Editing a nanobody against a thioredoxin-like protein

The target is a thioredoxin-like fold domain-containing protein from Alphaproteobacteria. Its binding site spans helices, a strand and neighboring loops.

Target sequence: MLKRISMAALLVAGLTGSALADPRLIMVEQPGCAYCAAWNDEIAPAYPNTAEGKFAPLMRADLRAGPPEGIEYARRVNFTPTFILVENNTEIARIEGYPGEDFFWPIFAKLLTDKSAFEPASN

Starting nanobody: QLQLVESGGGLVQAGGSLRLSCTASGSFSTAGWFRQGPGKEREFVAVIGWFGGNTYYVDSVKGRFTISRDNAKNTLYLQMNSLKSEDTAVYYCAASRMTEDKATDYWGKGTRVTVSS

Predicted complex (target, then binder):
């Protein structure tokens, strides 16, 4: 009898895992990219600890290797860094270039609010 | 080091147009426009990449606003058409320059845009 309840819980967990849109931020980078190095130094250490970073975990991609397996870009990436917001492995928005630390967070937070289910803490 | 001065703000009726300018004291790489409406947090409006590269707009202004740059004049533009009352804000120019180790950000003081109905 208890095992039947456990199987029902497993089905719900499976559905919720698949249905959450799986937002990811893809950083398209390449060797020798000075602005990529700046983002990696200035933003990347804090990123996983932010509300934004927890909502859309970072994934890295190489410019020349193309999209990661299963990921669809809306158009070609022509320079680095390019930040591609995906839901269900499909691009829904992008930020082309790194505008500096003080501007990255406002731009990214607005992108998330406009294009995804992201809820800022308060406004 | 890099100074940014916005101009072109003012009072305009809904449906009207304005062109904002931002003149920099030197060259810049990535640059953009931000705005802060009454009682709101500052929000991203538009960005233009290196050497007039790709542009990106917040959805609420896409098709109405056009960002451009004139590298010979170190000037960034925002052409704003079909203005709505929700576009009322202080508009800020921002630009980035790479130093050896950092992308250093610079801000203008802002120019006020008021859209009346």
């Amino acid at each position: 009898m208890l095992k039947r309840i456990s199987m029902a819980a497993l089905l719900v967990a499976g559905l919720t895992g698949s249905a959450l849109a799986d937002p990811r931020l893809i950083m398209v980078e390449q060797p020798g990219c000075a602005y990529c190095a700046a983002w990696n130094d200035e933003i990347a250490p804090a990123y996983p600890n932010t509300a934004e970073g927890k909502f859309a975990p970072l994934m890295r991609a190489d410019l020349r290797a193309g999209p990661p397996e299963g990921i669809e870009y809306a158009r070609r990436v022509n320079f680095t860094p390019t930040f591609i917001l995906v839901e269900n492995n499909t691009e829904i928005a992008r930020i082309e270039g790194y505008p500096g630390e003080d501007f990255f967070w406002p731009i990214f937070a607005k992108l998330l609010t406009d294009k995804s289910a992201f809820e800022p803490a308060s406004n | 080091q890099l100074q940014l001065v916005e101009s072109g703000g003012g009072l305009v009726q809904a449906g009207g147009s304005l062109r904002l300018s931002c003149t920099a004291s030197g060259s810049f790489s990535t640059a953009g426009w931000f705005r802060q409406g009454p009682g709101k947090e500052r929000e991203f409006v538009a960005v233009i990449g290196w050497f007039g590269g790709n542009t990106y707009y917040v959805d609420s202004v896409k098709g109405r606003f056009t960002i451009s740059r004139d590298n010979a004049k170190n000037t960034l533009y925002l052409q704003m058409n079909s203005l709505k009352s929700e576009d009322t804000a202080v508009y800020y120019c921002a630009a980035s320059r790479m130093t050896e180790d950092k992308a250093t950000d610079y801000w203008g003081k802002g120019t006020r845009v008021t859209v009346s109905s």

All structures and outcomes here are computed predictions, untested by experiment. Residues are numbered sequentially along each chain, not by an antibody scheme. Every edit is to the binder, and each variant is built on the best design so far, called the parent sequence.

The first variant pairs K102→R with A103→M. K102 grazes target E42, while A103 lies against target Y98 and makes a backbone hydrogen bond to E42. Modeling suggests a large gain in affinity, and both edits carry forward. R102 forms a salt bridge with target E42, and M103 keeps the backbone bond while reaching target Y35, A38, Y98, P99 and G100. Together, the charge pair and fuller packing probably outweigh the hydrogen bonds lost elsewhere.

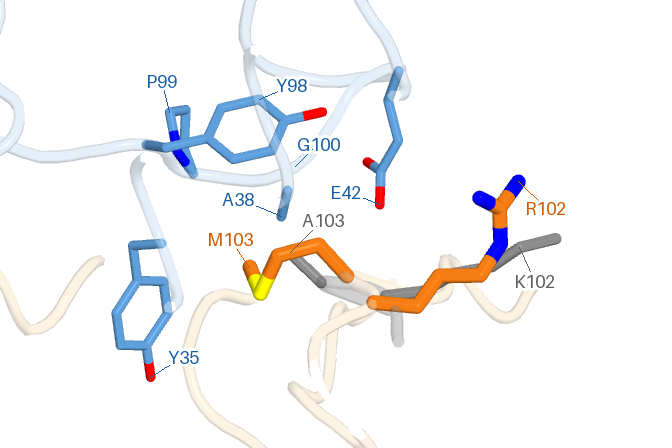
A103→M and K102→R are shown with old side chains in gray, new ones in orange, and target residues including Y35, E42 and Y98 in blue. Dashes in these pictures mark polar contacts in a single prediction; the text goes by what most predictions agree on, which may be fewer bonds.

Next come F51→M and M103→I. F51 rests on target Y35, F79 and G97, and M103 occupies the patch around target Y98. The edits are expected to weaken the complex greatly, so the parent sequence stays. No reliable pose emerges to explain the loss.

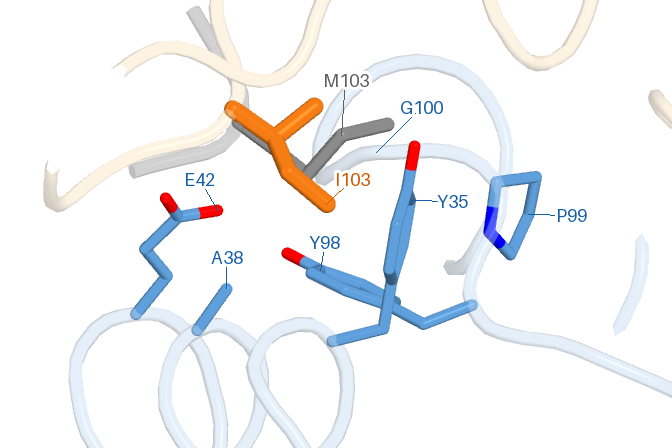
M103→I is shown beside target Y35, Y98 and P99.

Another variant combines A31→M, G32→H, D101→W and M103→N. A31 and G32 skim target F103, D101 skims target A34 and A38, and M103 sits by target Y98. Introduced into the parent sequence, the edits produce a large predicted loss in binding and are dropped. The pose is uncertain, though added bulk and a polar residue at 103 could both contribute.

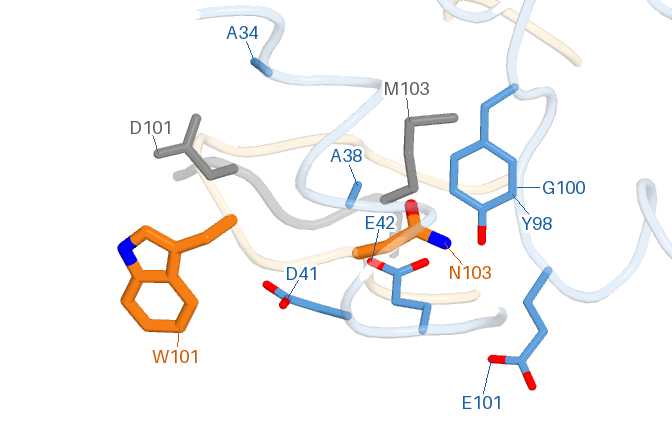
M103→N and D101→W are laid onto the earlier pose near target A34, A38, E42 and Y98.

G32→I, G52→L, R102→I and D105→H follow. G32 brushes target F103, G52 has no steady partner, R102 pairs with target E42, and D105 hydrogen-bonds to the backbone of target E101 and D102. With these edits, the modeled binder plausibly binds far worse, and none is kept. It docks differently, with I102 against target R75, R94 and E96, H105 against target G97, P99 and F103, and I32 also against F103. Losing polar anchors may permit the shift.

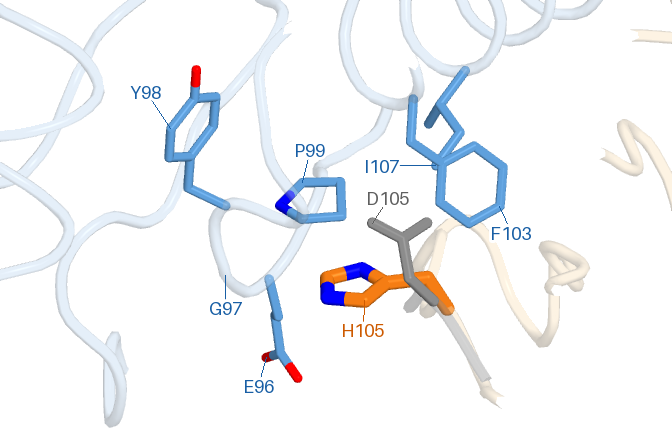
D105→H appears near target G97, P99 and F103, with the old binder laid onto the new pose.

The next set is T30→Y, A31→D, G32→S and R102→Y. T30 contacts target P99 and F103, its two neighbors graze F103, and R102 holds its salt bridge. The predicted outcome for target engagement is a large loss, leaving the parent sequence in place. Without a dependable pose, crowding near target P99 is only a guess.

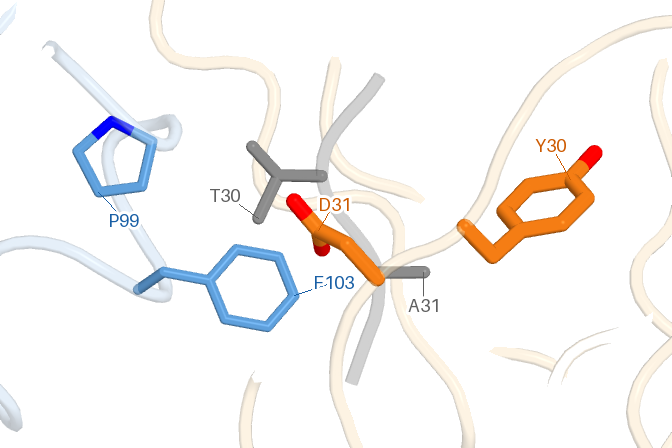
T30→Y and A31→D are laid onto the earlier pose beside target P99 and F103.

Now consider S29→T, G52→N, M98→L and D101→G. S29 brushes target Y35, G52 lacks a partner, M98 lies on target A34 and Y35, and D101 skims target A34 and A38. The variant likely ranks above the parent sequence in predicted binding, and all four edits carry forward. T29 hydrogen-bonds to target Y35, and both T29 and L98 rest against it, while N52 and G101 make only glancing contacts. A better grip on that tyrosine may explain the gain, but no edit is isolated.

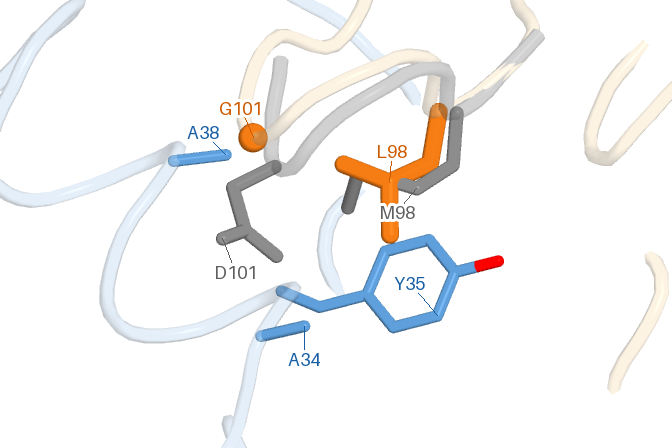
M98→L and D101→G are shown with target A34, Y35 and A38.

T30→A alone shortens a residue that touches target P99 and F103 and hydrogen-bonds to the P99 backbone. Modeling suggests that the binder retains about the same affinity, and the parent sequence stays. A30 keeps only the packing against P99, while binder F34 gains target D102 and binder F44 gains target F103, perhaps in compensation.

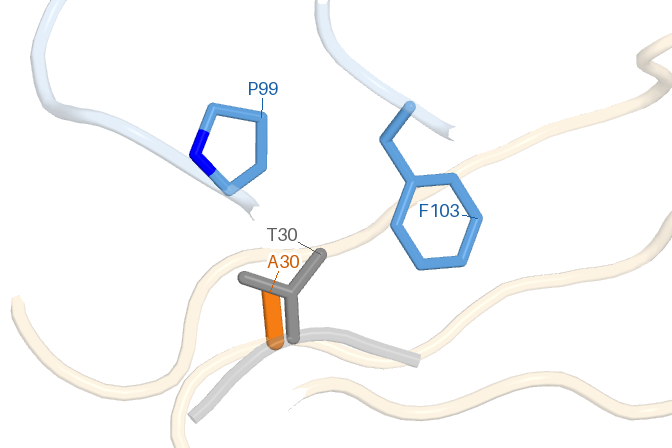
T30→A is shown against target P99 and F103.

T30→A then returns with G49→I, at a glycine with no steady target contact. The pair is expected to strengthen the complex, and both edits are kept. I49 reaches target P99, and A30 touches target P99 and F103. Since T30→A alone is about neutral, the gain points to I49, probably through added nonpolar packing on the proline. Whether it needs the smaller A30 is untested.

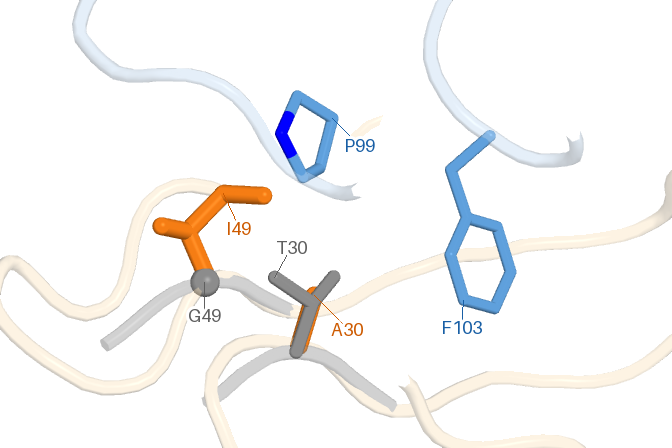
T30→A and G49→I are shown with target P99 and F103.

F51→I and M103→L come next. F51 now lies on target F79 and E96, and M103 on target Y35, Y98 and G100. In the parent sequence, these edits produce a predicted loss in binding and are discarded. L103 keeps the methionine's partners, but I51 only grazes target F79. Lost aromatic packing is a plausible cause, although leucine's shape may also matter.

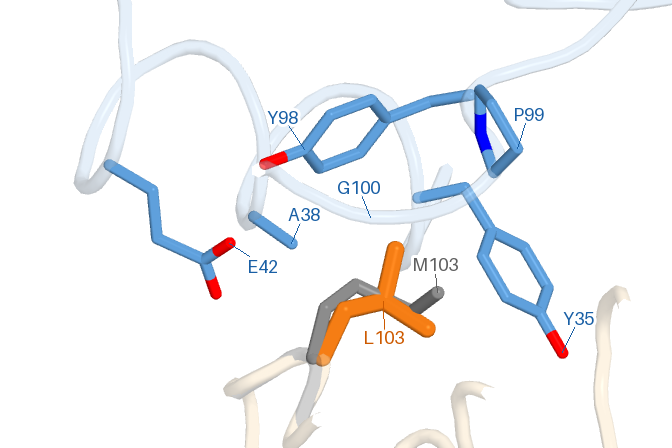
M103→L is shown among target Y35, Y98 and G100.

A30→S and M103→I alter the alanine on target P99 and F103 and that same methionine. With both in place, the modeled binder plausibly binds far worse, so neither is kept. S30 loses target F103, and binder T29 loses its hydrogen bond to target Y35, yet I103 retains the methionine's partners. These changes only partly explain so large a drop; branching near the backbone may fit poorly at 103.

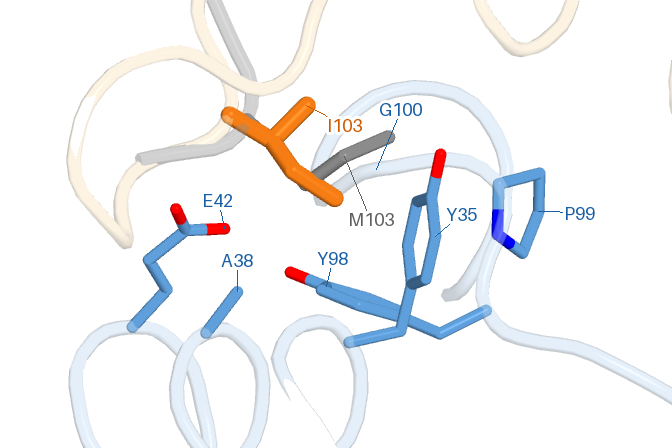
M103→I is shown with target Y35, A38, E42 and Y98.

D105→L replaces an aspartate pressed against target D102, which is also negative. The computed outcome for engagement is an improvement, and the edit carries forward. L105 lies against target D102 and F103, and binder S96 also gains F103. Leucine probably helps by removing repulsion and covering the aromatic ring.

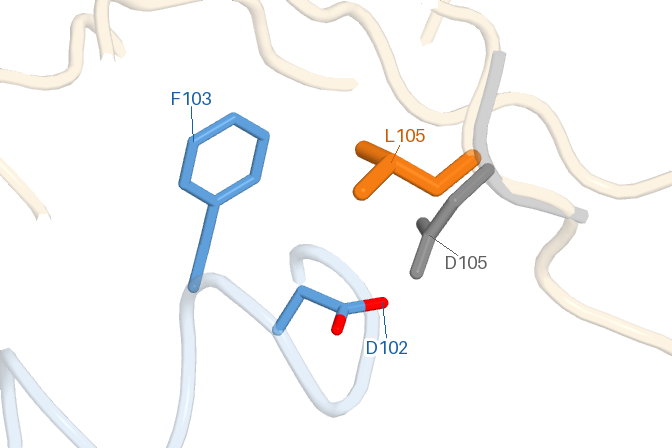
D105→L is shown beside target D102 and F103.

N52→Y and L105→R change an asparagine grazing target E96 and the leucine on target D102 and F103. This variant likely ranks below the parent sequence in predicted binding and is set aside. Y52 reaches target F79 and E96, and R105 forms salt bridges with target E101 and D102. However, binder positions 96 and 105 both lose target F103, suggesting that the new charge pairs do not repay the lost packing.

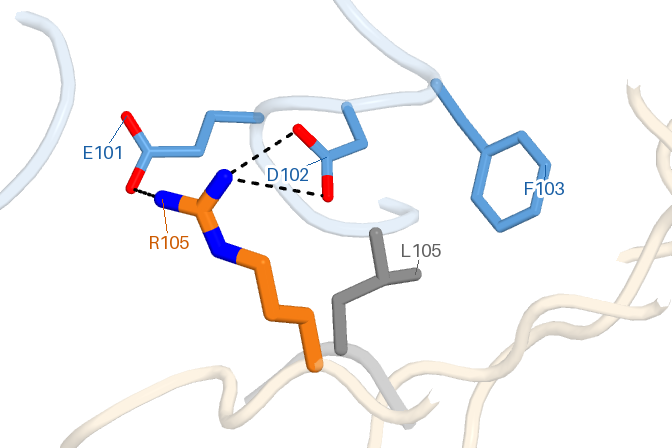
L105→R is shown with target E101, D102 and F103.

T29→L, V47→W, R102→Y and L105→A arrive together. T29 bonds to target Y35, V47 touches target F103 and I107, R102 now only brushes target E42, and L105 covers target D102 and F103. Modeling suggests a large loss of affinity, and the parent sequence stands. No trustworthy pose results, so the cause remains unresolved.

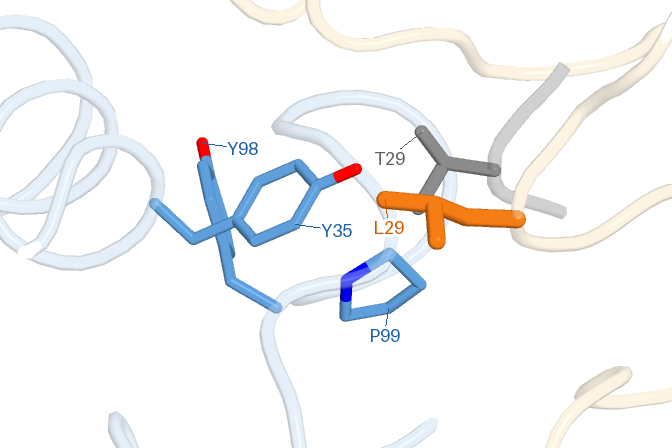
T29→L is shown near target Y35, Y98 and P99.

Another variant carries V47→K, N52→R, A94→Y and M103→K. V47 sits on target F103 and I107, N52 and A94 graze target E96 and F103 respectively, and M103 lies by target Y35 and Y98. The edits are expected to weaken the complex greatly and are dropped. The pose is uncertain, but burying lysines against nonpolar surfaces would probably be costly.

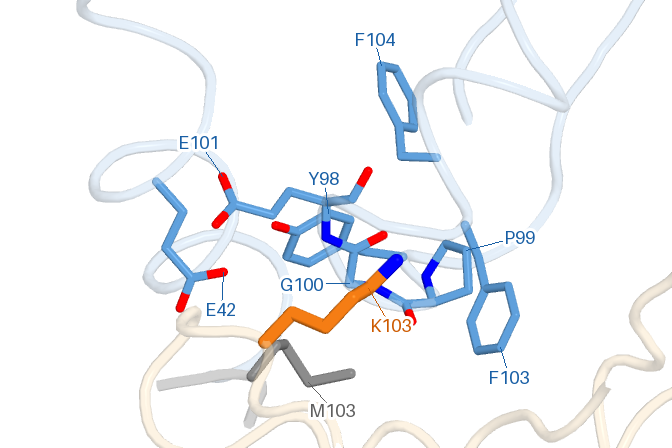
M103→K is laid onto the earlier pose near target E42, Y98, P99 and G100.

A94→F alone enlarges a residue that just reaches target F103. Introduced into the parent sequence, it produces a large predicted loss in binding and is rejected. F94 contacts target D102 and F103, but binder S96, L105 and F51 lose target F103, D102 and E96 respectively. The ring seems to crowd an already fitted interface.

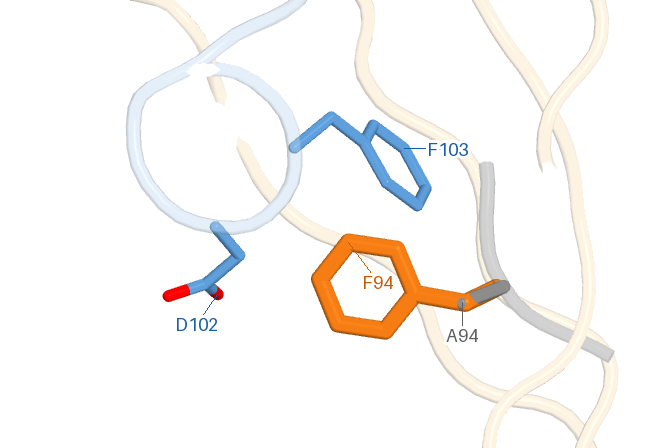
A94→F is shown against target D102 and F103.

N52→P and Y56→L affect a light contact with target E96 and a ring resting on target I107. With these edits, the modeled binder plausibly binds far worse, and neither is retained. P52 still grazes target E96 and L56 touches target I107 and K110, while binder F34 and F51 lose target D102 and E96 respectively. Proline may distort the loop, or the missing ring may matter.

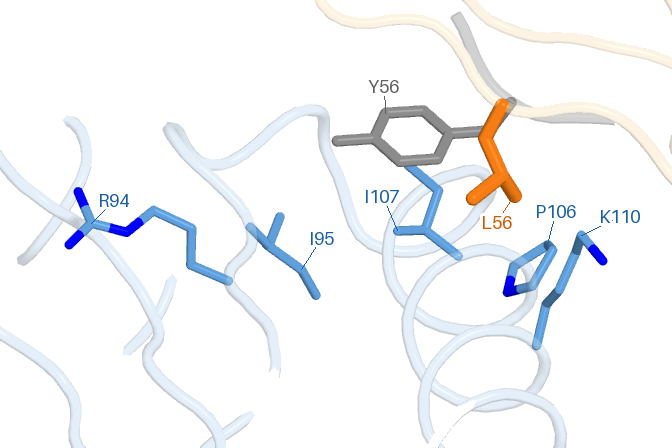
Y56→L is shown near target P106, I107 and K110.

S96→L and G101→A replace a serine that bonds to the target P99 backbone and touches F103, and a glycine skimming target A38 and E42. The predicted outcome for engagement is a large loss, so the parent sequence stays. L96 meets target P99 and G100 without the hydrogen bond, A101 has no steady partner, and binder A30 and L105 lose target F103. The bulkier leucine may wedge the surfaces apart, though its effect is not isolated.

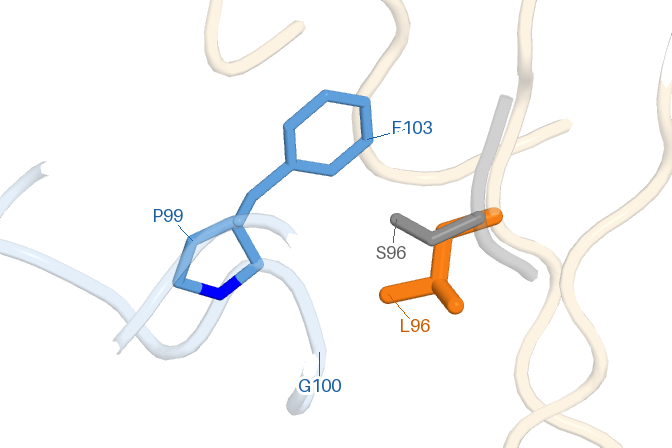
S96→L is shown with target P99, G100 and F103.

The best design overall carries S29→T, T30→A, G49→I, G52→N, M98→L, D101→G, K102→R, A103→M and D105→L. It is predicted to bind far better than the start, with a confidently modeled interface.

Final sequence: QLQLVESGGGLVQAGGSLRLSCTASGSFTAAGWFRQGPGKEREFVAVIIWFNGNTYYVDSVKGRFTISRDNAKNTLYLQMNSLKSEDTAVYYCAASRLTEGRMTLYWGKGTRVTVSS

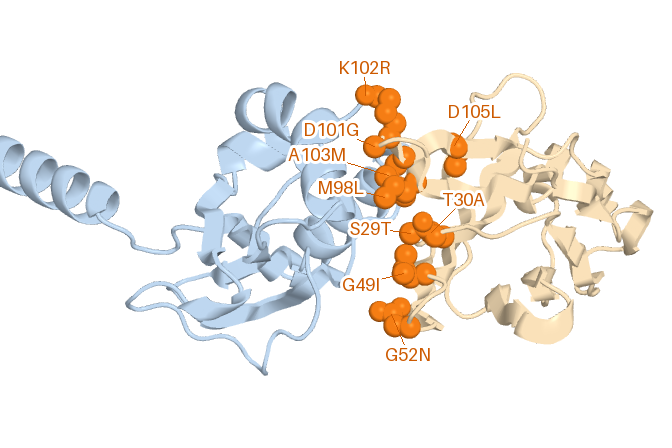
The final complex shows the target in pale blue and the binder in pale orange, with side chains that differ from the start as orange spheres.

The predictions favor close nonpolar packing over target P99, F103 and I107, supplied by binder A30, F34, F44, V47, I49, Y56 and L105. The clearest individual evidence supports isoleucine at 49 and leucine in place of aspartate at 105. Around target Y35 and Y98, they favor a flexible methionine at binder 103, a hydrogen-bonding threonine at 29 and leucine at 98, although that evidence comes from combined edits. They also favor keeping binder F51 against target F79 and a small hydrogen-bonding residue at binder 96. Binder D59 forms a salt bridge with target K110, but its value is untested.

The predictions disfavor bulk at binder 94 and, less certainly, bulk at 96, charge at 47 or 105, and replacing M103. An added contact or salt bridge is unlikely to help if it costs the existing packing around target F103.